# Mutating a nanobody against an ArsC family reductase

The target is an ArsC family reductase from Gammaproteobacteria. Its binding site combines helices, a short strand and neighbouring loops, mixing greasy side chains with polar ones.

Target sequence: MILYGIKNCDTVKKARKWLEQNEHAFEFHDFRQDGLTEQQVENWAKLIGWETLFNKRSTSYRALADDVKASLNEASAIKLMTEQPTLIKRPVLERDNQIINGFKADSYQAWLNQ

Starting nanobody: QVQLQESGGGLVQPGGSLRLSCAASGRIDKNPRMSWFRQAPGKEREFVAVALYSGGDTFYADSVQGRFTVSRDDAKNTVYLQMNSLKPEDTAVYYCAIGEKVGPYYLYRYWGQGTQVTVSS

Predicted complex (target, then binder):
């Protein structure tokens, strides 16, 4: 099981703490230290949809030009998220070629107990 | 309730081929996610391959990429795994699984009983 994100992100810290307190083994992958490829972002977008993956609440999103925001689609969102990982709604939790993103304790409990 | 039945396992020599089938019956979502997993003795279950939908994207574990091909026949509610260039490390019980959508995410709620694949000289 792999938890992806940015080490100092609050939601990532909450997810790590929850997984540890509930005795789930995981590997942490930091986008800035360990990298991120366009193929990986494309795979995630195919698994859950790019709109679910994309973080419209980030400062990186607010910094985008208005014409870029207006013309967002799957292809452009994948490229933007690859270039700016803060555009990904974090963390991403991956197990058995399935993912969830964001952190909610109830969602983690339901997903890990399937 | 969905029921899954695997078939096509057996004993094969290294370099050989097998084709696994998994027929699904019962109530199935319009666009289910159909997957293969395997478990070798003393190891955790691992992902092998997935077909996201009919005619759509497929993903493979690195260890089987280029050797295995997943496909599906939605008219028969059946998923297949063509296994070529088999190696002793492919020896495992192979399970099919159906992923059903819950919100934007998929859960593997339905599993077959498994079919044994043994690759031995």

Positions are counted sequentially along each chain, without antibody numbering. All structures and binding effects here come from evaluating computer models, not from experiments.

At the start, the nanobody's CDR1 and CDR2 loops sit by target K46 and L47, and its framework meets target D96 and N97. CDR3 reaches from target T52 across the strand to Q114. Each candidate is built on the best design so far and compared with it.

Candidate 1. Two CDR3 tyrosines change: Y to F at position 106 and Y to S at position 108. Y106 only grazes the target, while Y108 rests on target Q98 and hydrogen-bonds through its backbone to target Q114. Predicted binding is weaker. No reliable pose emerges, so neither mutation can be singled out.

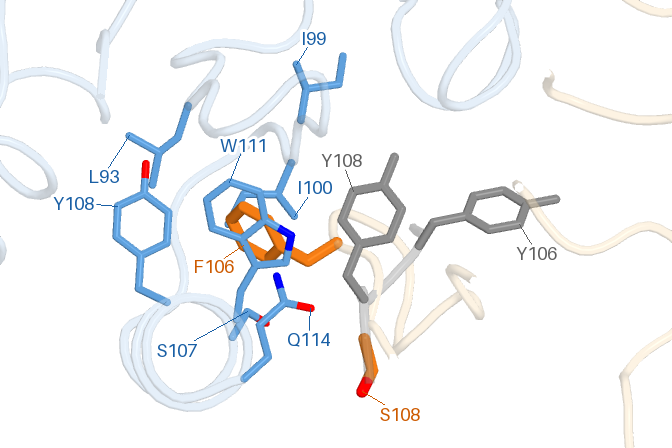
Positions 106 (Y to F) and 108 (Y to S) near target I100, W111 and Q114, with old side chains gray, new ones orange and target residues blue. Dashes in these pictures mark polar contacts in a single prediction; the discussion ignores those that don't recur across predictions.

Candidate 2. CDR3 takes G to E at position 103 and P to N at position 104. The glycine has no steady contact, and the proline lies against target T52. Predicted binding is stronger, and both mutations carry forward. Binder N104 hydrogen-bonds to the backbone of target N101, and E103 brushes target T52. The framework gives up a salt bridge to target D96 but gains contacts with target N97. An amide that can pair with the strand's backbone may help, though the mutations are not separated.

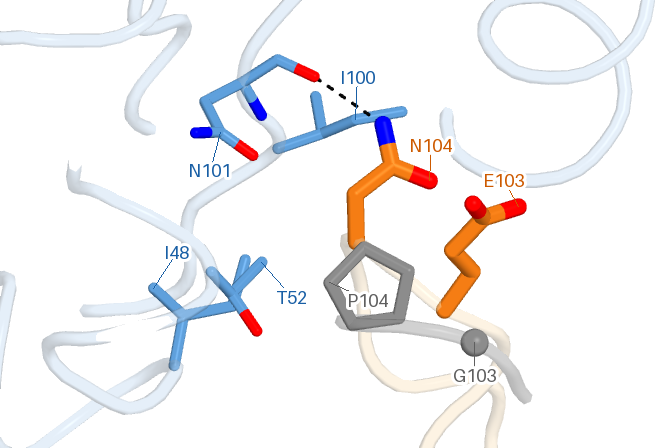
G to E at position 103 and P to N at position 104, with target T52 and N101.

Candidate 3. Next come N to D at position 104 and Y to T at position 108, CDR3 residues that bond to target N101 and Q114 respectively. The prediction is much weaker binding, with no dependable pose. Aspartate lacks asparagine's side-chain hydrogen-bond donor, which could matter, as could losing the tyrosine ring.

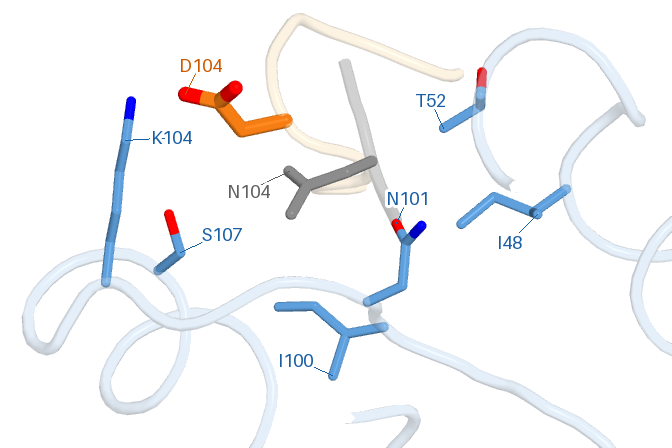
N to D at position 104, beside target I100 and N101.

Candidate 4. This pairs R to S at position 33, in CDR1, with Y to L at position 108. R33 touches target L47 and bonds to its backbone, and Y108 bonds to target Q114. Binding is predicted to weaken. L108 keeps its bond and leans on Q114, but S33 has no steady contact, probably because serine is too short.

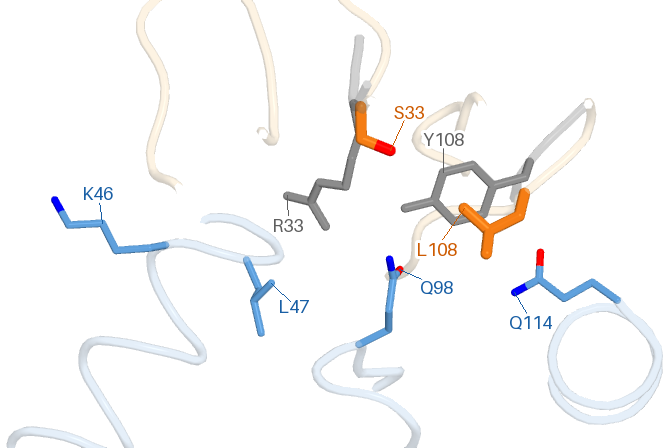
R to S at position 33 and Y to L at position 108, with target L47 and Q114.

Candidate 5. The mutations are D to G at position 57, in CDR2, and Y to V at position 106. D57 forms a salt bridge with target K46, and Y106's backbone bonds to target Q114. Predicted binding becomes much weaker, and the model finds no convincing pose. Removing the lysine's charged partner and removing an aromatic ring are both plausible causes.

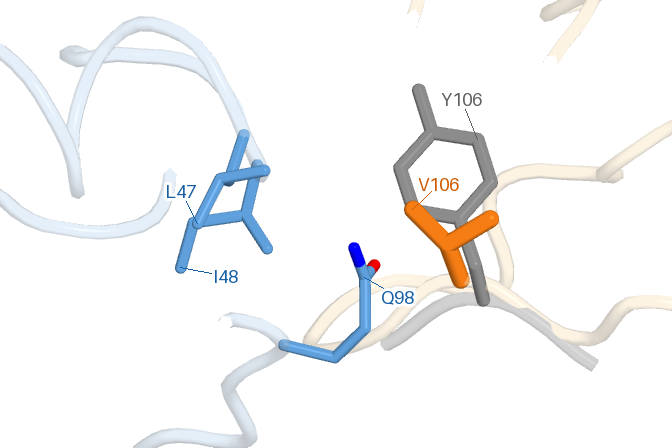
Y to V at position 106, near target L47, I48 and Q98.

Candidate 6. CDR3 receives Y to S at position 105 and Y to H at position 108. Y105 lies against target I100, S107 and W111, while Y108 has its backbone bond to target Q114. Predicted binding is about the same, and the pair is not kept. S105 touches only I100, but H108 adds a second hydrogen bond to Q114, so losses and gains may cancel.

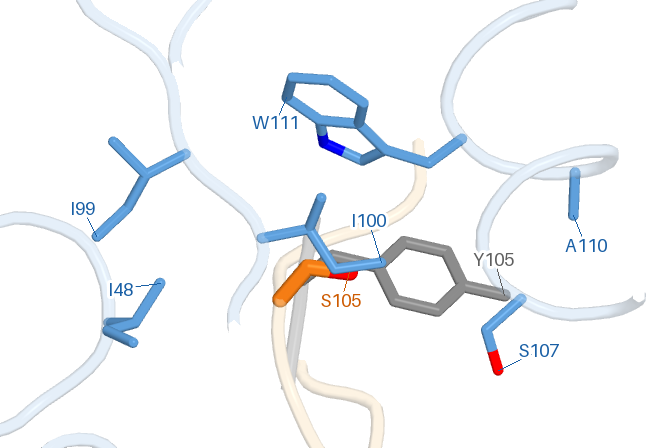
Y to S at position 105, among target I100, S107 and W111.

Candidate 7. Here it is Y to H at position 105 and L to Q at position 107, where the leucine sits against target Q114. The tyrosine again starts on target I100, S107 and W111. Much weaker binding is predicted, without a trustworthy pose. Since serine is tolerated at 105 in candidate 6, the trouble may be the polar glutamine or histidine's particular fit.

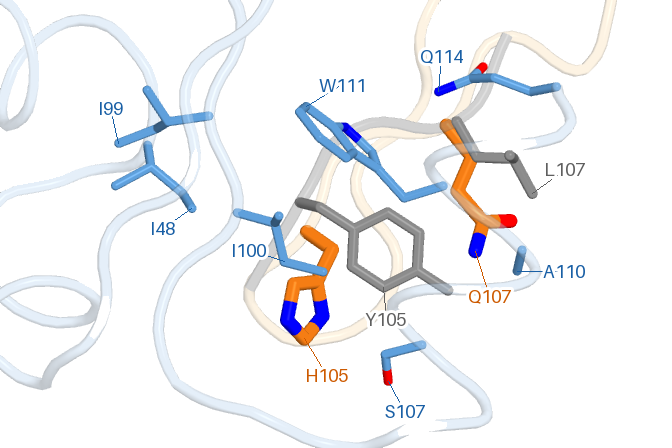
Y to H at position 105 and L to Q at position 107, near target I100, W111 and Q114.

Candidate 8. K to S at position 30 alters a CDR1 residue with no steady contact, and N to T at position 104 replaces the side chain bonded to target N101's backbone. Predicted binding comes out weaker. S30 stays clear of the target, and T104 rests on target T52 much as the original proline does. The missing hydrogen bond is the likelier explanation.

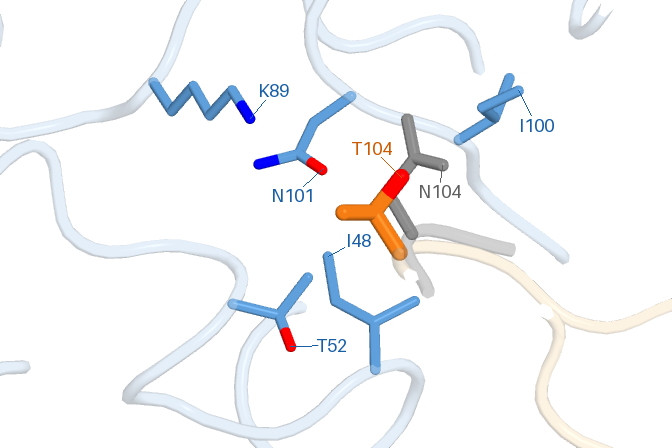
N to T at position 104, with target T52 and N101.

Candidate 9. R to S at position 33 returns, now with L to I at position 107. The old residues contact target L47 and Q114 respectively. The model predicts weaker binding. I107 still touches Q114, whereas S33 again loses hold of L47, which points toward the arginine without isolating it.

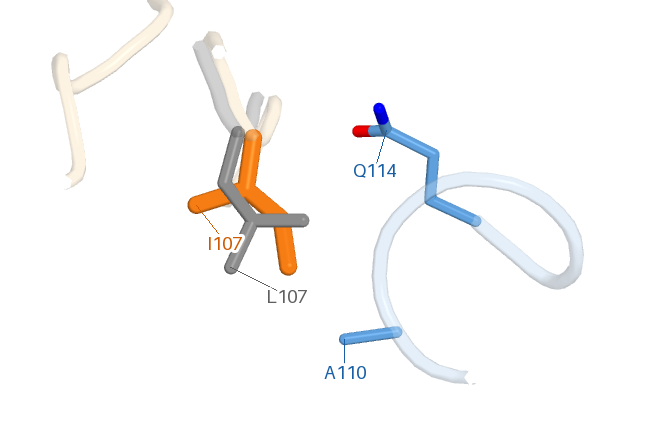
L to I at position 107, beside target A110 and Q114.

Candidate 10. Two conservative swaps follow: E to D at position 103, which skims target T52, and Y to F at position 106, whose backbone bonds to target Q114. Predicted binding is essentially unchanged, and neither is kept. D103 lightly touches target T52 and K104, while F106 retains the bond and meets target I48. The hydroxyl at 106 seems dispensable, casting suspicion on position 108 in candidate 1.

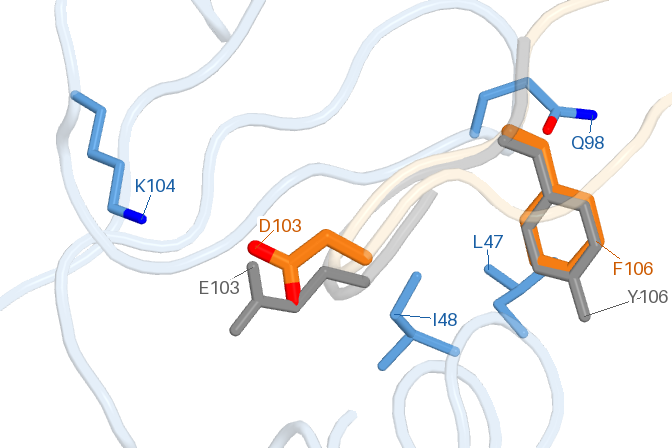
E to D at position 103 and Y to F at position 106, with target I48 and K104.

Candidate 11. N to D at position 104 is combined with Y to S at position 108, again changing the partners of target N101 and Q114. Binding is predicted to be far weaker, and no pose is reliable. This echoes candidate 3, but both also shrink residue 108, so aspartate's share remains uncertain.

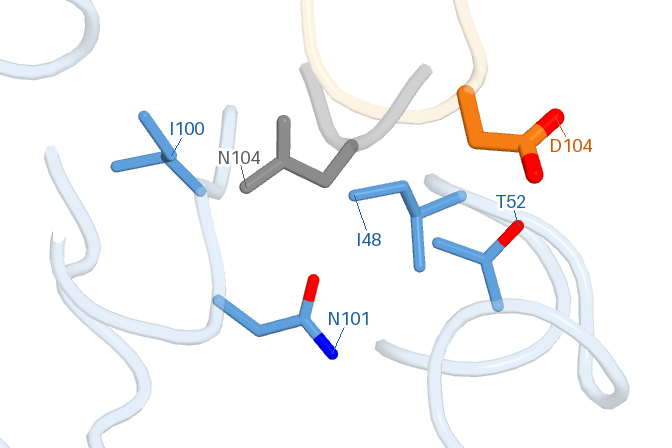
N to D at position 104, near target T52 and N101.

Candidate 12. CDR1 takes N to D at position 31, which has no steady contact, and CDR3 takes K to R at position 101. The lysine hydrogen-bonds to target T52 and the backbone of target I48. Stronger binding is predicted, so both mutations stay. R101 keeps both bonds, D31 remains off the interface, and binder N104 gains another bond to target N101. Arginine's broader set of donors may suit this spot, although D31 could contribute indirectly.

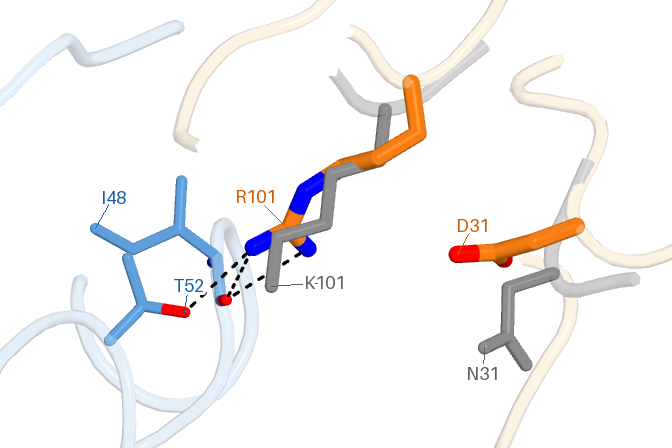
N to D at position 31 and K to R at position 101, with target I48 and T52.

Candidate 13. This tries E to D at position 103 and Y to Q at position 108. In the best design so far, E103 forms a salt bridge with target K104, and Y108 contacts target Q98 and Q114. Predicted binding weakens. The salt bridge and the backbone bond to Q114 survive, but Q108 leaves Q98, suggesting that the ring's packing is useful.

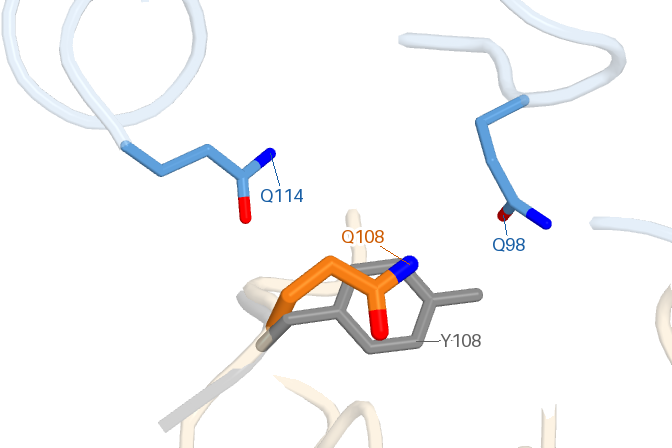
Y to Q at position 108, with target Q98 and Q114.

Candidate 14. D to Y at position 57 replaces the salt-bridge partner of target K46, and Y to S at position 108 removes the ring on target Q98. The result is weaker predicted binding. Y57 touches and hydrogen-bonds to K46 but offers no charge, and S108 keeps only the backbone bond to target Q114. Either loss could be responsible.

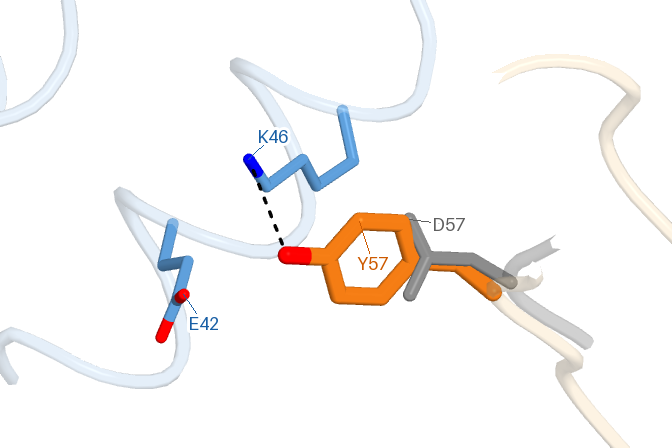
D to Y at position 57, near target E42 and K46.

Candidate 15. CDR2 gets L to F at position 52, which lies against target K46, and Y to G at position 53, which has no steady contact. Predicted binding strengthens, and both carry forward. F52 stays on K46 and G53 stays clear. Framework F47 gains a backbone bond to target D96, while R33's packing and N104's extra bond disappear. A flat ring may suit the lysine's hydrocarbon stem, but the contacts do not clearly explain the gain.

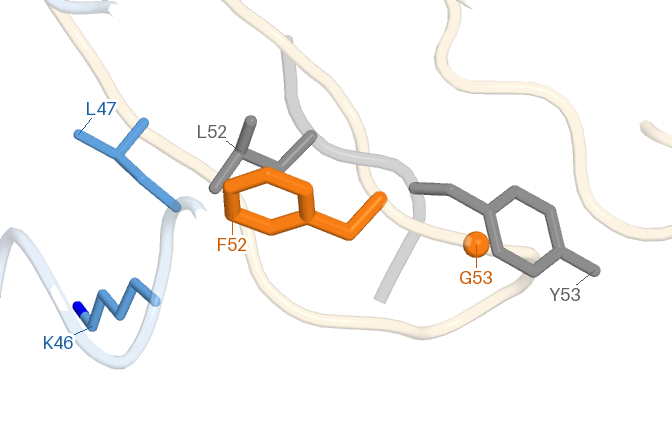
L to F at position 52 and Y to G at position 53, with target K46 and L47.

Candidate 16. F to Y at position 52 changes the ring on target K46, and R to F at position 101 replaces the residue bonded to target I48 and T52. Predicted binding is much weaker. Y52 adds a bond to K46's backbone, but F101 merely rests on I48. Losing arginine's two hydrogen bonds is the likely cost.

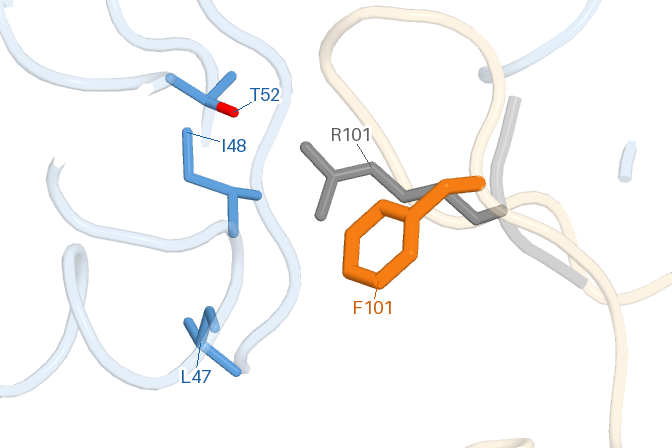
R to F at position 101, beside target I48 and T52.

Candidate 17. P to S at position 32, in CDR1, and S to G at position 54, in CDR2, alter residues without steady target contacts. Predicted binding holds about level, and neither is kept. The replacements also stay off the interface, which probably explains the result.

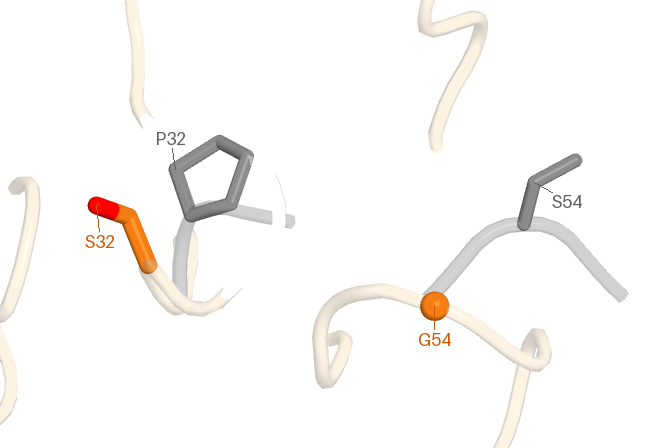
P to S at position 32 and S to G at position 54, with no target residue near enough to draw.

The best design overall is candidate 15, which includes the mutations from candidates 2 and 12. Its modelled interface is confident, and its predicted binding is much stronger than the starting nanobody's.

Final sequence: QVQLQESGGGLVQPGGSLRLSCAASGRIDKDPRMSWFRQAPGKEREFVAVAFGSGGDTFYADSVQGRFTVSRDDAKNTVYLQMNSLKPEDTAVYYCAIGERVENYYLYRYWGQGTQVTVSS

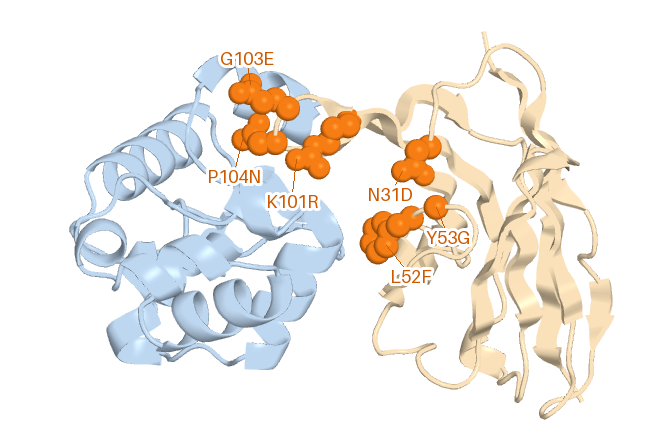
The final complex, with the target pale blue, the binder pale orange and side chains that differ from the start as orange spheres.

So what does this target want? Around target K46 and L47, the predictions favor an acid at binder position 57, phenylalanine at 52 and a long donor, arginine, at 33. Framework F47 and F59 cover the neighbouring surface toward target D96 and N97.

In the binder's CDR3, they favor arginine at 101 to bond with target I48 and T52, an acid at 103 facing target K104, and asparagine at 104 for target N101's backbone. Binder residues 105 to 108 cover the patch from target Q98 and I100 to W111 and Q114. The models support a ring at 106, leucine at 107 and tyrosine at 108, though histidine at 108 with serine at 105 does about as well.

The predictions argue against shortening binder R33, removing the charge at 57, putting a purely hydrophobic residue at 101, replacing the amide at 104 or dropping the ring at 108. Because the mutations come in pairs, each of these preferences remains an inference.